Biochemist: The site on this DUF6876 domain-containing protein mixes exposed aromatic rings with acidic side chains, so a binder must cover greasy surface while accommodating charge. We start from a 74-residue minibinder.

Target: MRTEKLTKADLAEFTGTEQWYRHPIVKSTLYTDGIKYVAETAGAYWLIDEIAFQQTHPLVKNEEFQVWTLNVDLEQSKAVLTCDDGNDRIIYTKQISYTDFPLEEIKIYVTDNVILLPSEY

Starting binder: MAWFFEEVKGTMDPYEYMLLRILLEMKRKKFSKEEREKVRKKLEETEGDPMTIYMALKDFIQEIVEKKKKKKKQ

Co-folded model of the target and the binder:
Amino acid sequence: MRTEKLTKADLAEFTGTEQWYRHPIVKSTLYTDGIKYVAETAGAYWLIDEIAFQQTHPLVKNEEFQVWTLNVDLEQSKAVLTCDDGNDRIIYTKQISYTDFPLEEIKIYVTDNVILLPSEY
Amino acid sequence: MAWFFEEVKGTMDPYEYMLLRILLEMKRKKFSKEEREKVRKKLEETEGDPMTIYMALKDFIQEIVEKKKKKKKQ
């Protein structure tokens, strides 16, 4: 059976992207091969959708470089999603009451209207 | 940062994307027939563009998931 568990090693293999994927609802936003892999492998399209939707919010969209962090309590299956400006200034926080996301932490960048992995930057 | 955009993959109709994401989430969370019916009714009564509807449905589905989790703990 193909593994359903995302690992940090898998993420590191994405050093750039061959294709761009347009978000079907927030059409100004694109995402990379690495992000598509995360969404499919971890069942995490909800995370990509959330990040994309927040691009319509003035406080978020005005930041040219965004660091999105999902911090997961794997024991309780809870998480906190934050966005900062790359200088530790938090501009958005959302509590996630349940997630089965398999990593304790994932960082995702948004720049130039592209959602991407740090390894693809 | 230099990005070389050779190809942007096609997009899906926003309403179809919303419906697909809702269906897949209910399947992934193993919603019962009754729970799926609640979501269907919520979808029917919610008006707006696809983003507005999807955001409301995401919240509603999360509430159902939270209740399922609490019930298992008891």

Structural biologist: The structures and binding outcomes here are computational estimates, and none has been measured. Each candidate is compared with the parent sequence, meaning the best design so far.

Biochemist: What does p.Met55Arg do in the binder's third helix?

Structural biologist: The predicted effect is negative. Met55 rests against the target's Phe53, and with arginine the binder cannot be placed reliably. A charged tip probably suits that spot less well than methionine's nonpolar chain.

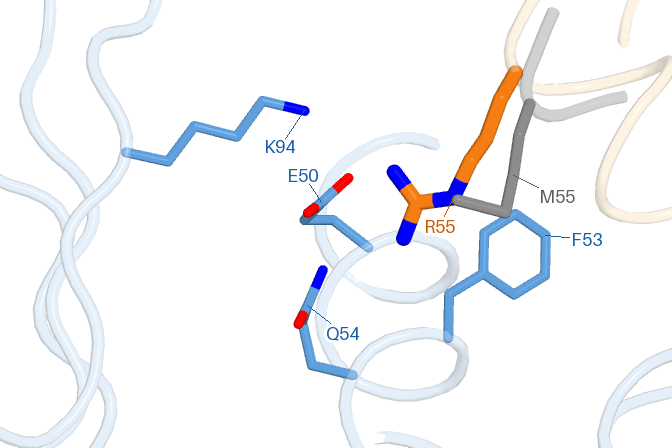
The p.Met55Arg change near target Glu50 and Phe53, with the old side chain gray, the new one orange and target residues blue. The close-ups each come from a single predicted structure, whose polar contacts are dashed; the text counts only contacts that most of the models share.

Biochemist: And p.Met1Ile, at the start of the N-terminal loop?

Structural biologist: It underperforms badly in silico. Met1 has no stable contact with the target, yet the candidate has no dependable docking arrangement. The contacts don't explain this.

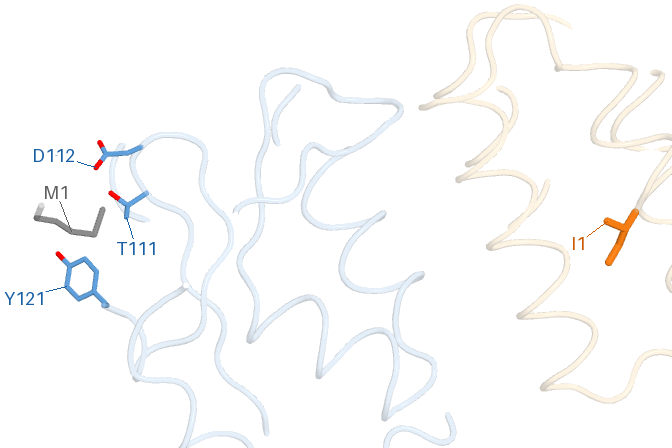
The p.Met1Ile change, overlaid on the earlier pose, with target Thr111, Asp112 and Tyr121.

Biochemist: What about p.Lys9Ala, further along that loop?

Structural biologist: This candidate underperforms in silico. Lys9 only grazes the target's Arg22, but trimming it to a methyl group leaves the binder's placement uncertain. So faint a contact offers little explanation.

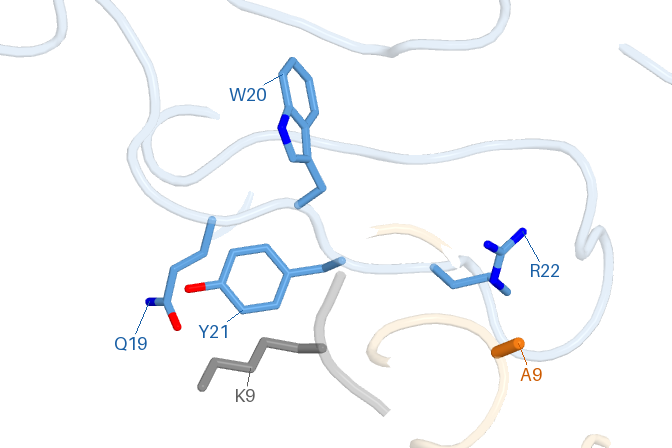
The p.Lys9Ala change, overlaid on the earlier pose, with target Gln19 through Arg22.

Biochemist: How does its neighbor fare with p.Val8Glu?

Structural biologist: The predicted effect is negative. Val8 has no consistent target partner here, and glutamate yields no trustworthy complex. Charge may be unwelcome, though no contact shows why.

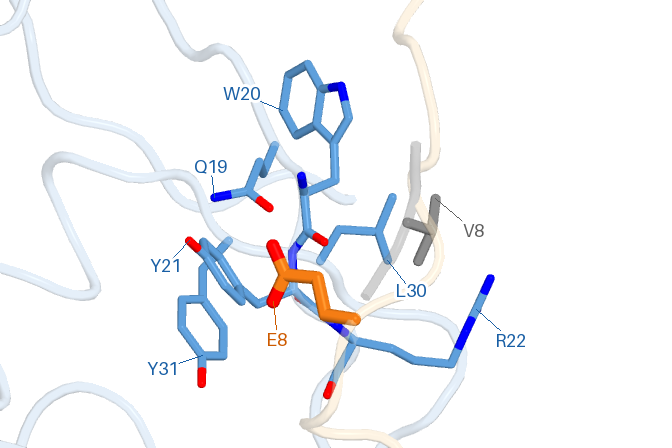
The p.Val8Glu change, overlaid on the earlier pose, with target Trp20, Arg22 and Leu30.

Biochemist: What happens with p.Lys69Gln, late in the third helix?

Structural biologist: It outperforms in silico and becomes the parent sequence. Glutamine keeps lysine's packing against target Tyr98 but gives up a hydrogen bond to the backbone of target Gln76. Elsewhere, binder Lys58 gains contact with target Phe53, while binder Lys29 leaves Tyr98. A shorter, neutral side chain may sit more comfortably at this edge.

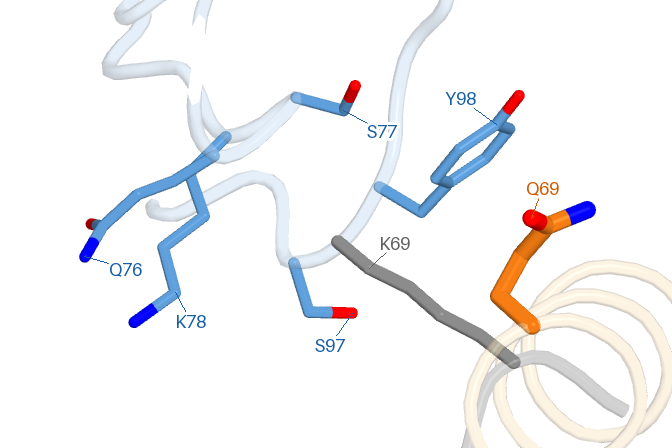
The p.Lys69Gln change with target Gln76, Ser77 and Tyr98.

Biochemist: How about p.Phe4Ile/p.Met55Phe, in the loop and third helix?

Structural biologist: Together they underperform in silico. Neither residue at position 4 engages the target steadily, and Phe55 still meets target Phe53. However, the binder shifts. Its Lys29 regains target Tyr98, but its Lys58 loses a salt bridge to Glu50, a hydrogen bond to the Trp46 backbone and packing against Phe53 on the target. The rigid ring may force that shift, but the two changes aren't separated.

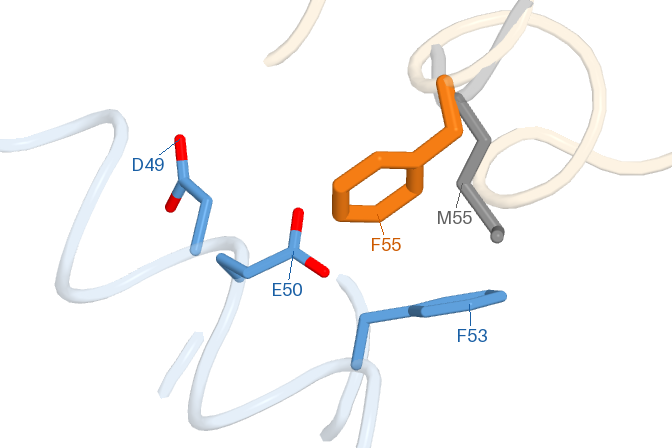
The p.Met55Phe change with target Asp49, Glu50 and Phe53.

Biochemist: And an aromatic further along the third helix, p.Gln62Phe?

Structural biologist: That has a negative predicted effect. In the parent sequence, Gln62 hydrogen-bonds to the backbone of target Tyr98. A phenyl ring cannot, and merely brushes target Ser97. Binder Lys29 regains Tyr98, while binder Lys58 leaves target Phe53 and approaches the like-charged target Lys94. The lost bond and added repulsion could both contribute.

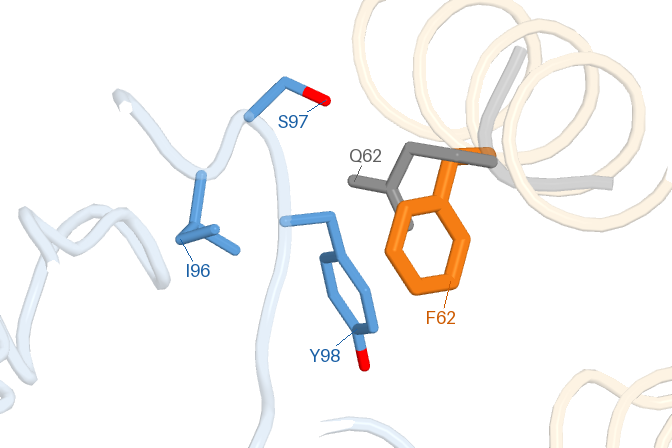
The p.Gln62Phe change with target Ile96, Ser97 and Tyr98.

Biochemist: What comes of p.Lys9His/p.Pro14Leu, in the loop and first helix?

Structural biologist: The predicted effect is strongly negative. Lys9 now lies against target Gln19 and Tyr21, with a main-chain hydrogen bond to Trp20, while Pro14 nestles against target Pro24, Ile25 and Lys27. With both replaced, no convincing binding mode emerges. Either change could be responsible.

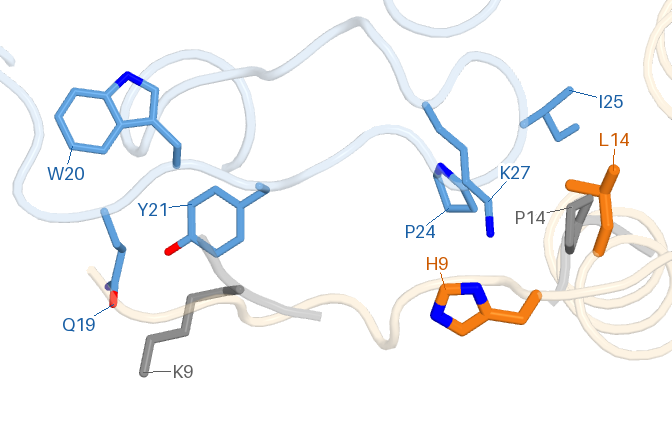
The p.Lys9His/p.Pro14Leu changes, overlaid on the earlier pose, with target Gln19, Tyr21, Pro24 and Ile25.

Biochemist: What does p.Met51Ile do in the third helix?

Structural biologist: It underperforms in silico. Met51 reaches target Ile25, Phe53 and Thr56, whereas the isoleucine candidate has no reliable placement. Isoleucine is also hydrophobic, but it branches beside the backbone and may fit less readily than flexible methionine.

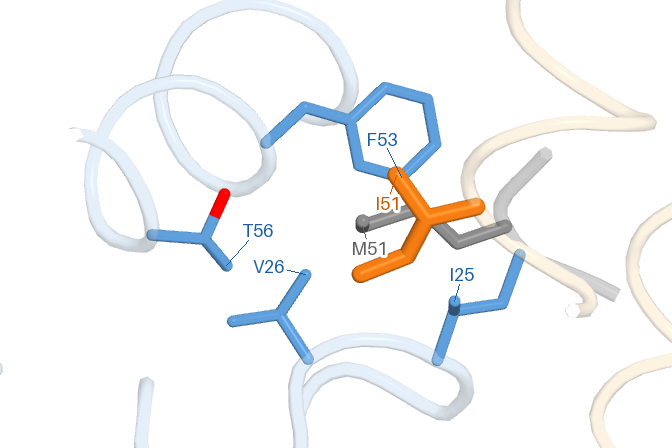
The p.Met51Ile change with target Ile25, Phe53 and Thr56.

Biochemist: And p.Val65Ala, in the same helix?

Structural biologist: This one outperforms by a wide margin in silico and is carried forward. Alanine touches target Tyr98, as valine does. Binder Lys29 returns to that ring, and binder Lys58 trades its hydrogen bond with target Trp46 for packing, while nearing target Lys94. Binder Tyr54 loses target Ile25, and binder Gln62 loses its bond to Tyr98. Alanine's small size and preference for helices plausibly outweigh those losses.

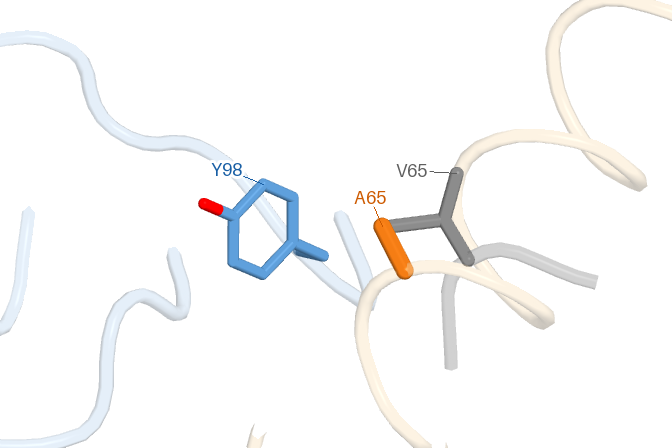
The p.Val65Ala change with target Tyr98.

Biochemist: How does p.Tyr17Ile/p.Met51Ile fare, across the first and third helices?

Structural biologist: It underperforms severely in silico, with no credible docked structure. Tyr17 covers target Pro24 and Ile25 and hydrogen-bonds to Asp49, while Met51 contacts target Ile25, Phe53 and Thr56. Losing tyrosine's ring and hydroxyl probably hurts, but that change is never tested alone.

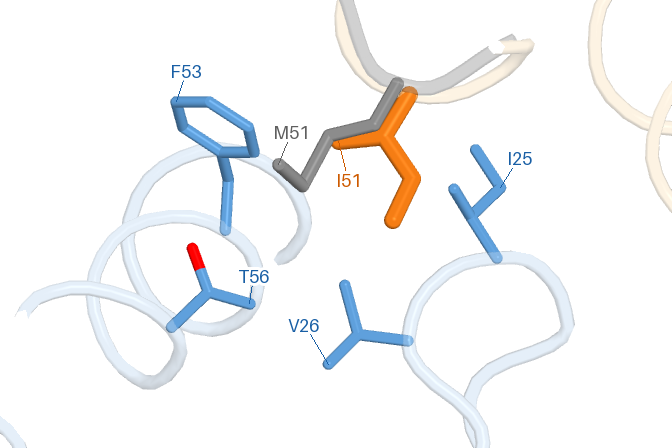
The p.Met51Ile change with target Ile25, Val26, Phe53 and Thr56.

Biochemist: What about p.Glu25Asp/p.Glu66Ala, in those same helices?

Structural biologist: The predicted effect is positive, and both join the parent sequence. Glu25 skims target Gly43, while the shorter aspartate makes no lasting contact. Ala66 stays against target Ser97 but forfeits glutamate's salt bridge to target Lys78. Exposed salt bridges can be worth little, and alanine may steady the helix, but neither change can take sole credit.

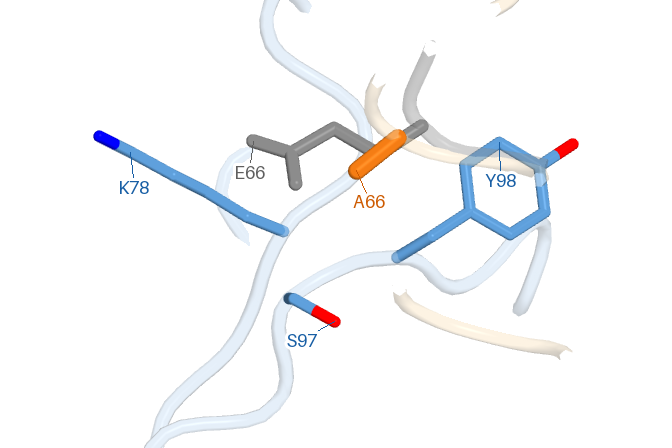
The p.Glu66Ala change with target Lys78, Ser97 and Tyr98.

Biochemist: How does p.Met51Ile behave in this parent sequence?

Structural biologist: Its predicted effect is negative. Isoleucine retains target Ile25 and Phe53 but misses Thr56, and binder Lys9 loses its main-chain bond to target Trp20. The different shape may disturb how the binder sits.

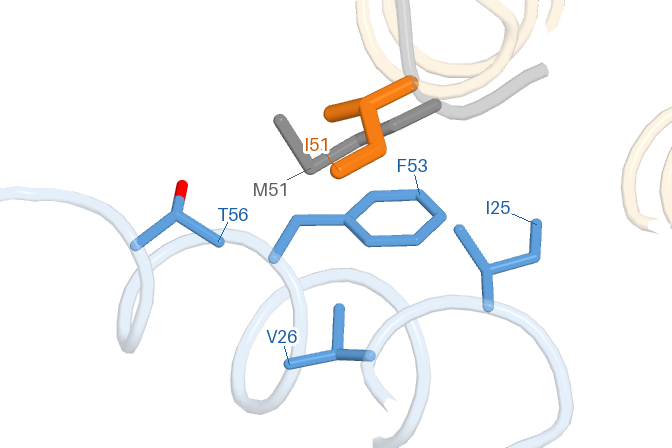
The p.Met51Ile change beside target Ile25, Phe53 and Thr56.

Biochemist: And p.Met55Leu, one helical turn along?

Structural biologist: Leucine underperforms in silico. Met55 now lies against target Glu50 and Phe53, and leucine keeps only Phe53, although binder Gln69 picks up target Ser77. Taken with the arginine and phenylalanine candidates, this suggests a preference for a slender, flexible, uncharged chain.

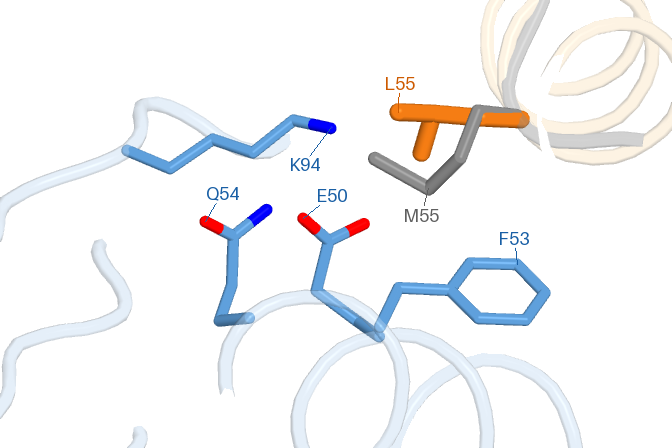
The p.Met55Leu change with target Glu50, Phe53, Gln54 and Lys94.

Biochemist: Back in the loop, what does p.Lys9Val do?

Structural biologist: The predicted effect is neutral, so lysine stays. Valine loses the hydrogen bond to target Gln19 but preserves packing against target Gln19 and Tyr21, plus the main-chain bond to Trp20. In this parent sequence, the charge seems dispensable.

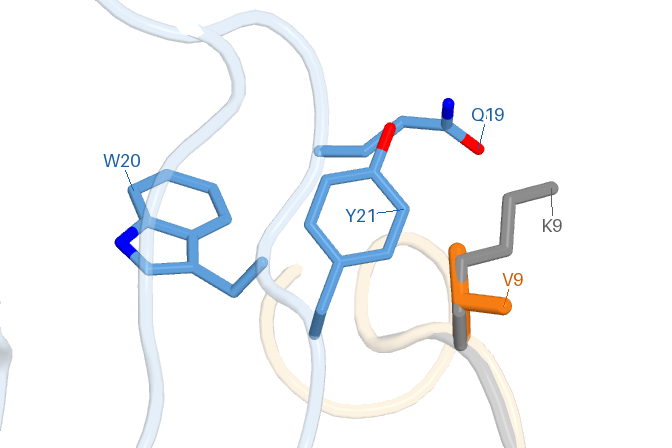
The p.Lys9Val change with target Gln19, Trp20 and Tyr21.

Biochemist: And p.Val8Leu, next door?

Structural biologist: It performs about equally in silico and isn't kept. Val8 by now touches target Trp20, Arg22 and Leu30, and leucine holds none of them. Binder Lys9 also loses its packing and main-chain bond, while binder Glu63 gains a backbone hydrogen bond to target Ser97. These loop contacts may contribute little overall.

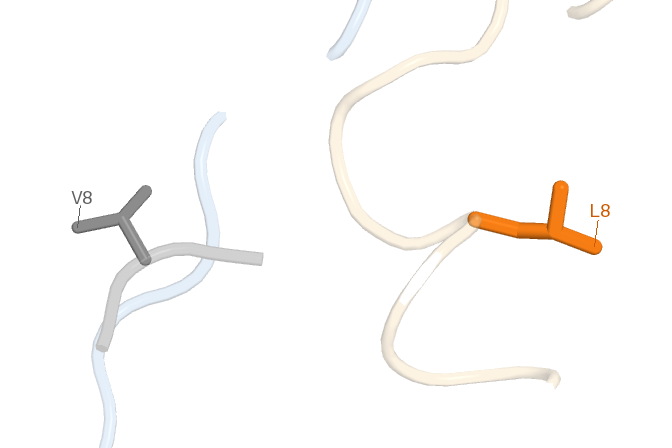
The p.Val8Leu change, with the old binder overlaid on the new pose and no target residue close enough to draw.

Biochemist: What happens with p.Lys58Met, in the third helix?

Structural biologist: It outperforms in silico and becomes the parent sequence. Lys58 leans on target Trp46 and pairs with Glu50, but also sits near the target's positive Lys94. Methionine keeps the Trp46 contact without the charge. An unfavorable approach of binder Asp59 to target Glu50 also disappears, though binder Met51 loses target Ile25 and Thr56. Relief from repulsion probably outweighs the lost salt bridge.

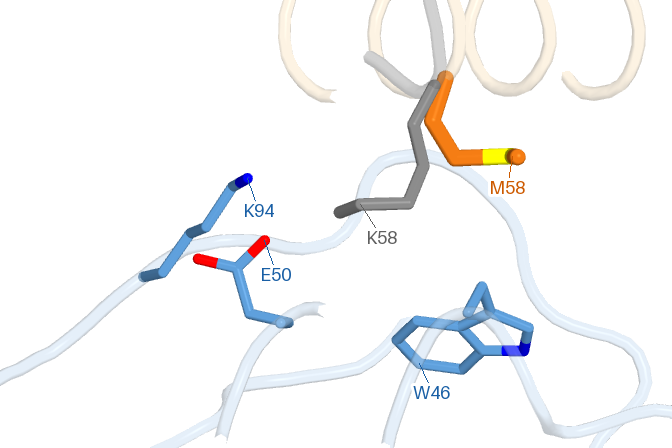
The p.Lys58Met change with target Trp46, Glu50 and Lys94.

Biochemist: With that in place, what does p.Met51Ile do?

Structural biologist: The candidate underperforms in silico. Met51 now touches only target Phe53, while isoleucine touches both Phe53 and Ile25, so lost contact is no explanation. The cost of a beta-branched residue in a helix would fit every candidate carrying this change.

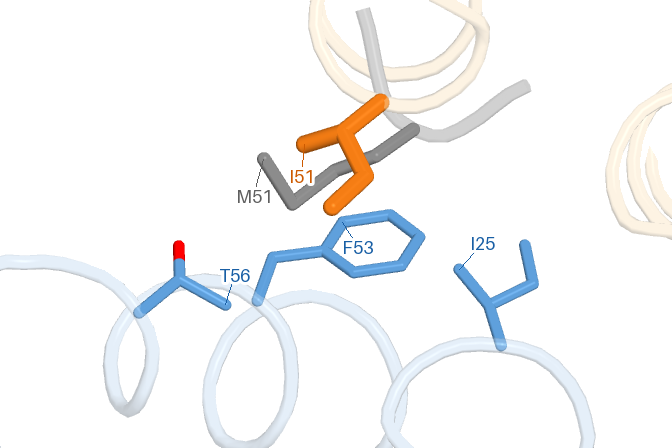
The p.Met51Ile change near target Ile25, Phe53 and Thr56.

Biochemist: And the charge reversal p.Lys67Glu, in the third helix?

Structural biologist: Performance is essentially unchanged in silico, and the parent sequence stands. Neither side chain engages the target consistently, which may be why either charge is tolerated.

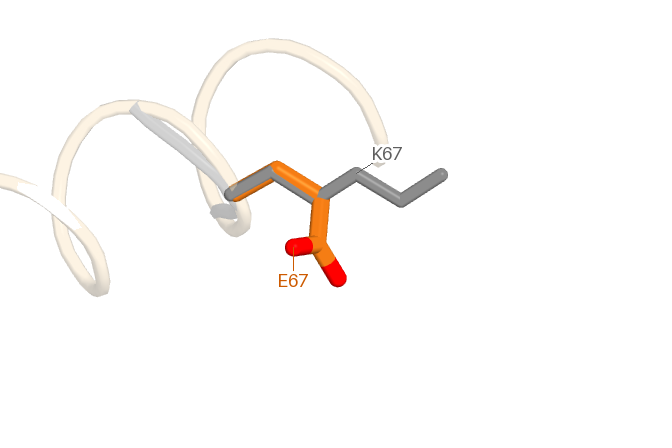
The p.Lys67Glu change, with no target residue close enough to draw.

Biochemist: Which design comes out best overall?

Structural biologist: The one carrying p.Glu25Asp/p.Lys58Met/p.Val65Ala/p.Glu66Ala/p.Lys69Gln. It far outperforms the starting binder in silico, and its interface is predicted with confidence.

Its sequence is: MAWFFEEVKGTMDPYEYMLLRILLDMKRKKFSKEEREKVRKKLEETEGDPMTIYMALMDFIQEIAAKKQKKKKQ

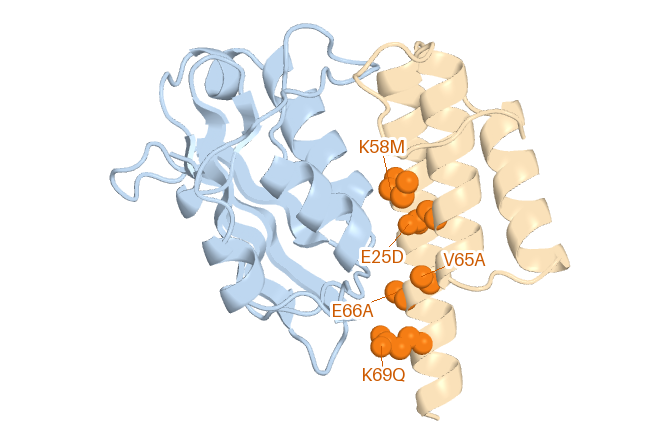
The whole final complex, with the target pale blue, the binder pale orange and side chains that differ from the start as orange spheres.

Biochemist: So what does this target want from a binder?

Structural biologist: The predictions favor nonpolar cover for its aromatic rings, with polar partners for nearby groups. Binder Tyr17 and Tyr54 both hydrogen-bond to target Asp49, while binder Pro14 and Tyr17 cover target Ile25. Binder Arg21 lies against target Tyr45, and salt bridges join binder Arg28 to target Asp100 and binder Asp59 to target Lys94. None of these is changed alone, so their importance is inferred mainly from the model.

Along the binder's third helix, the favored residues are flexible methionines at 51 and 55 against target Phe53, and another at 58 against target Trp46. A small alanine at 65 suits target Tyr98, and a neutral glutamine at 69 hydrogen-bonds to target Ser77.

The predictions disfavor isoleucine at binder position 51, arginine or leucine at 55, phenylalanine at 62, and a positive charge at 58 beside target Lys94. They also argue for care in the binder's N-terminal loop, where some changes are tolerated but others are costly even without an obvious contact to lose.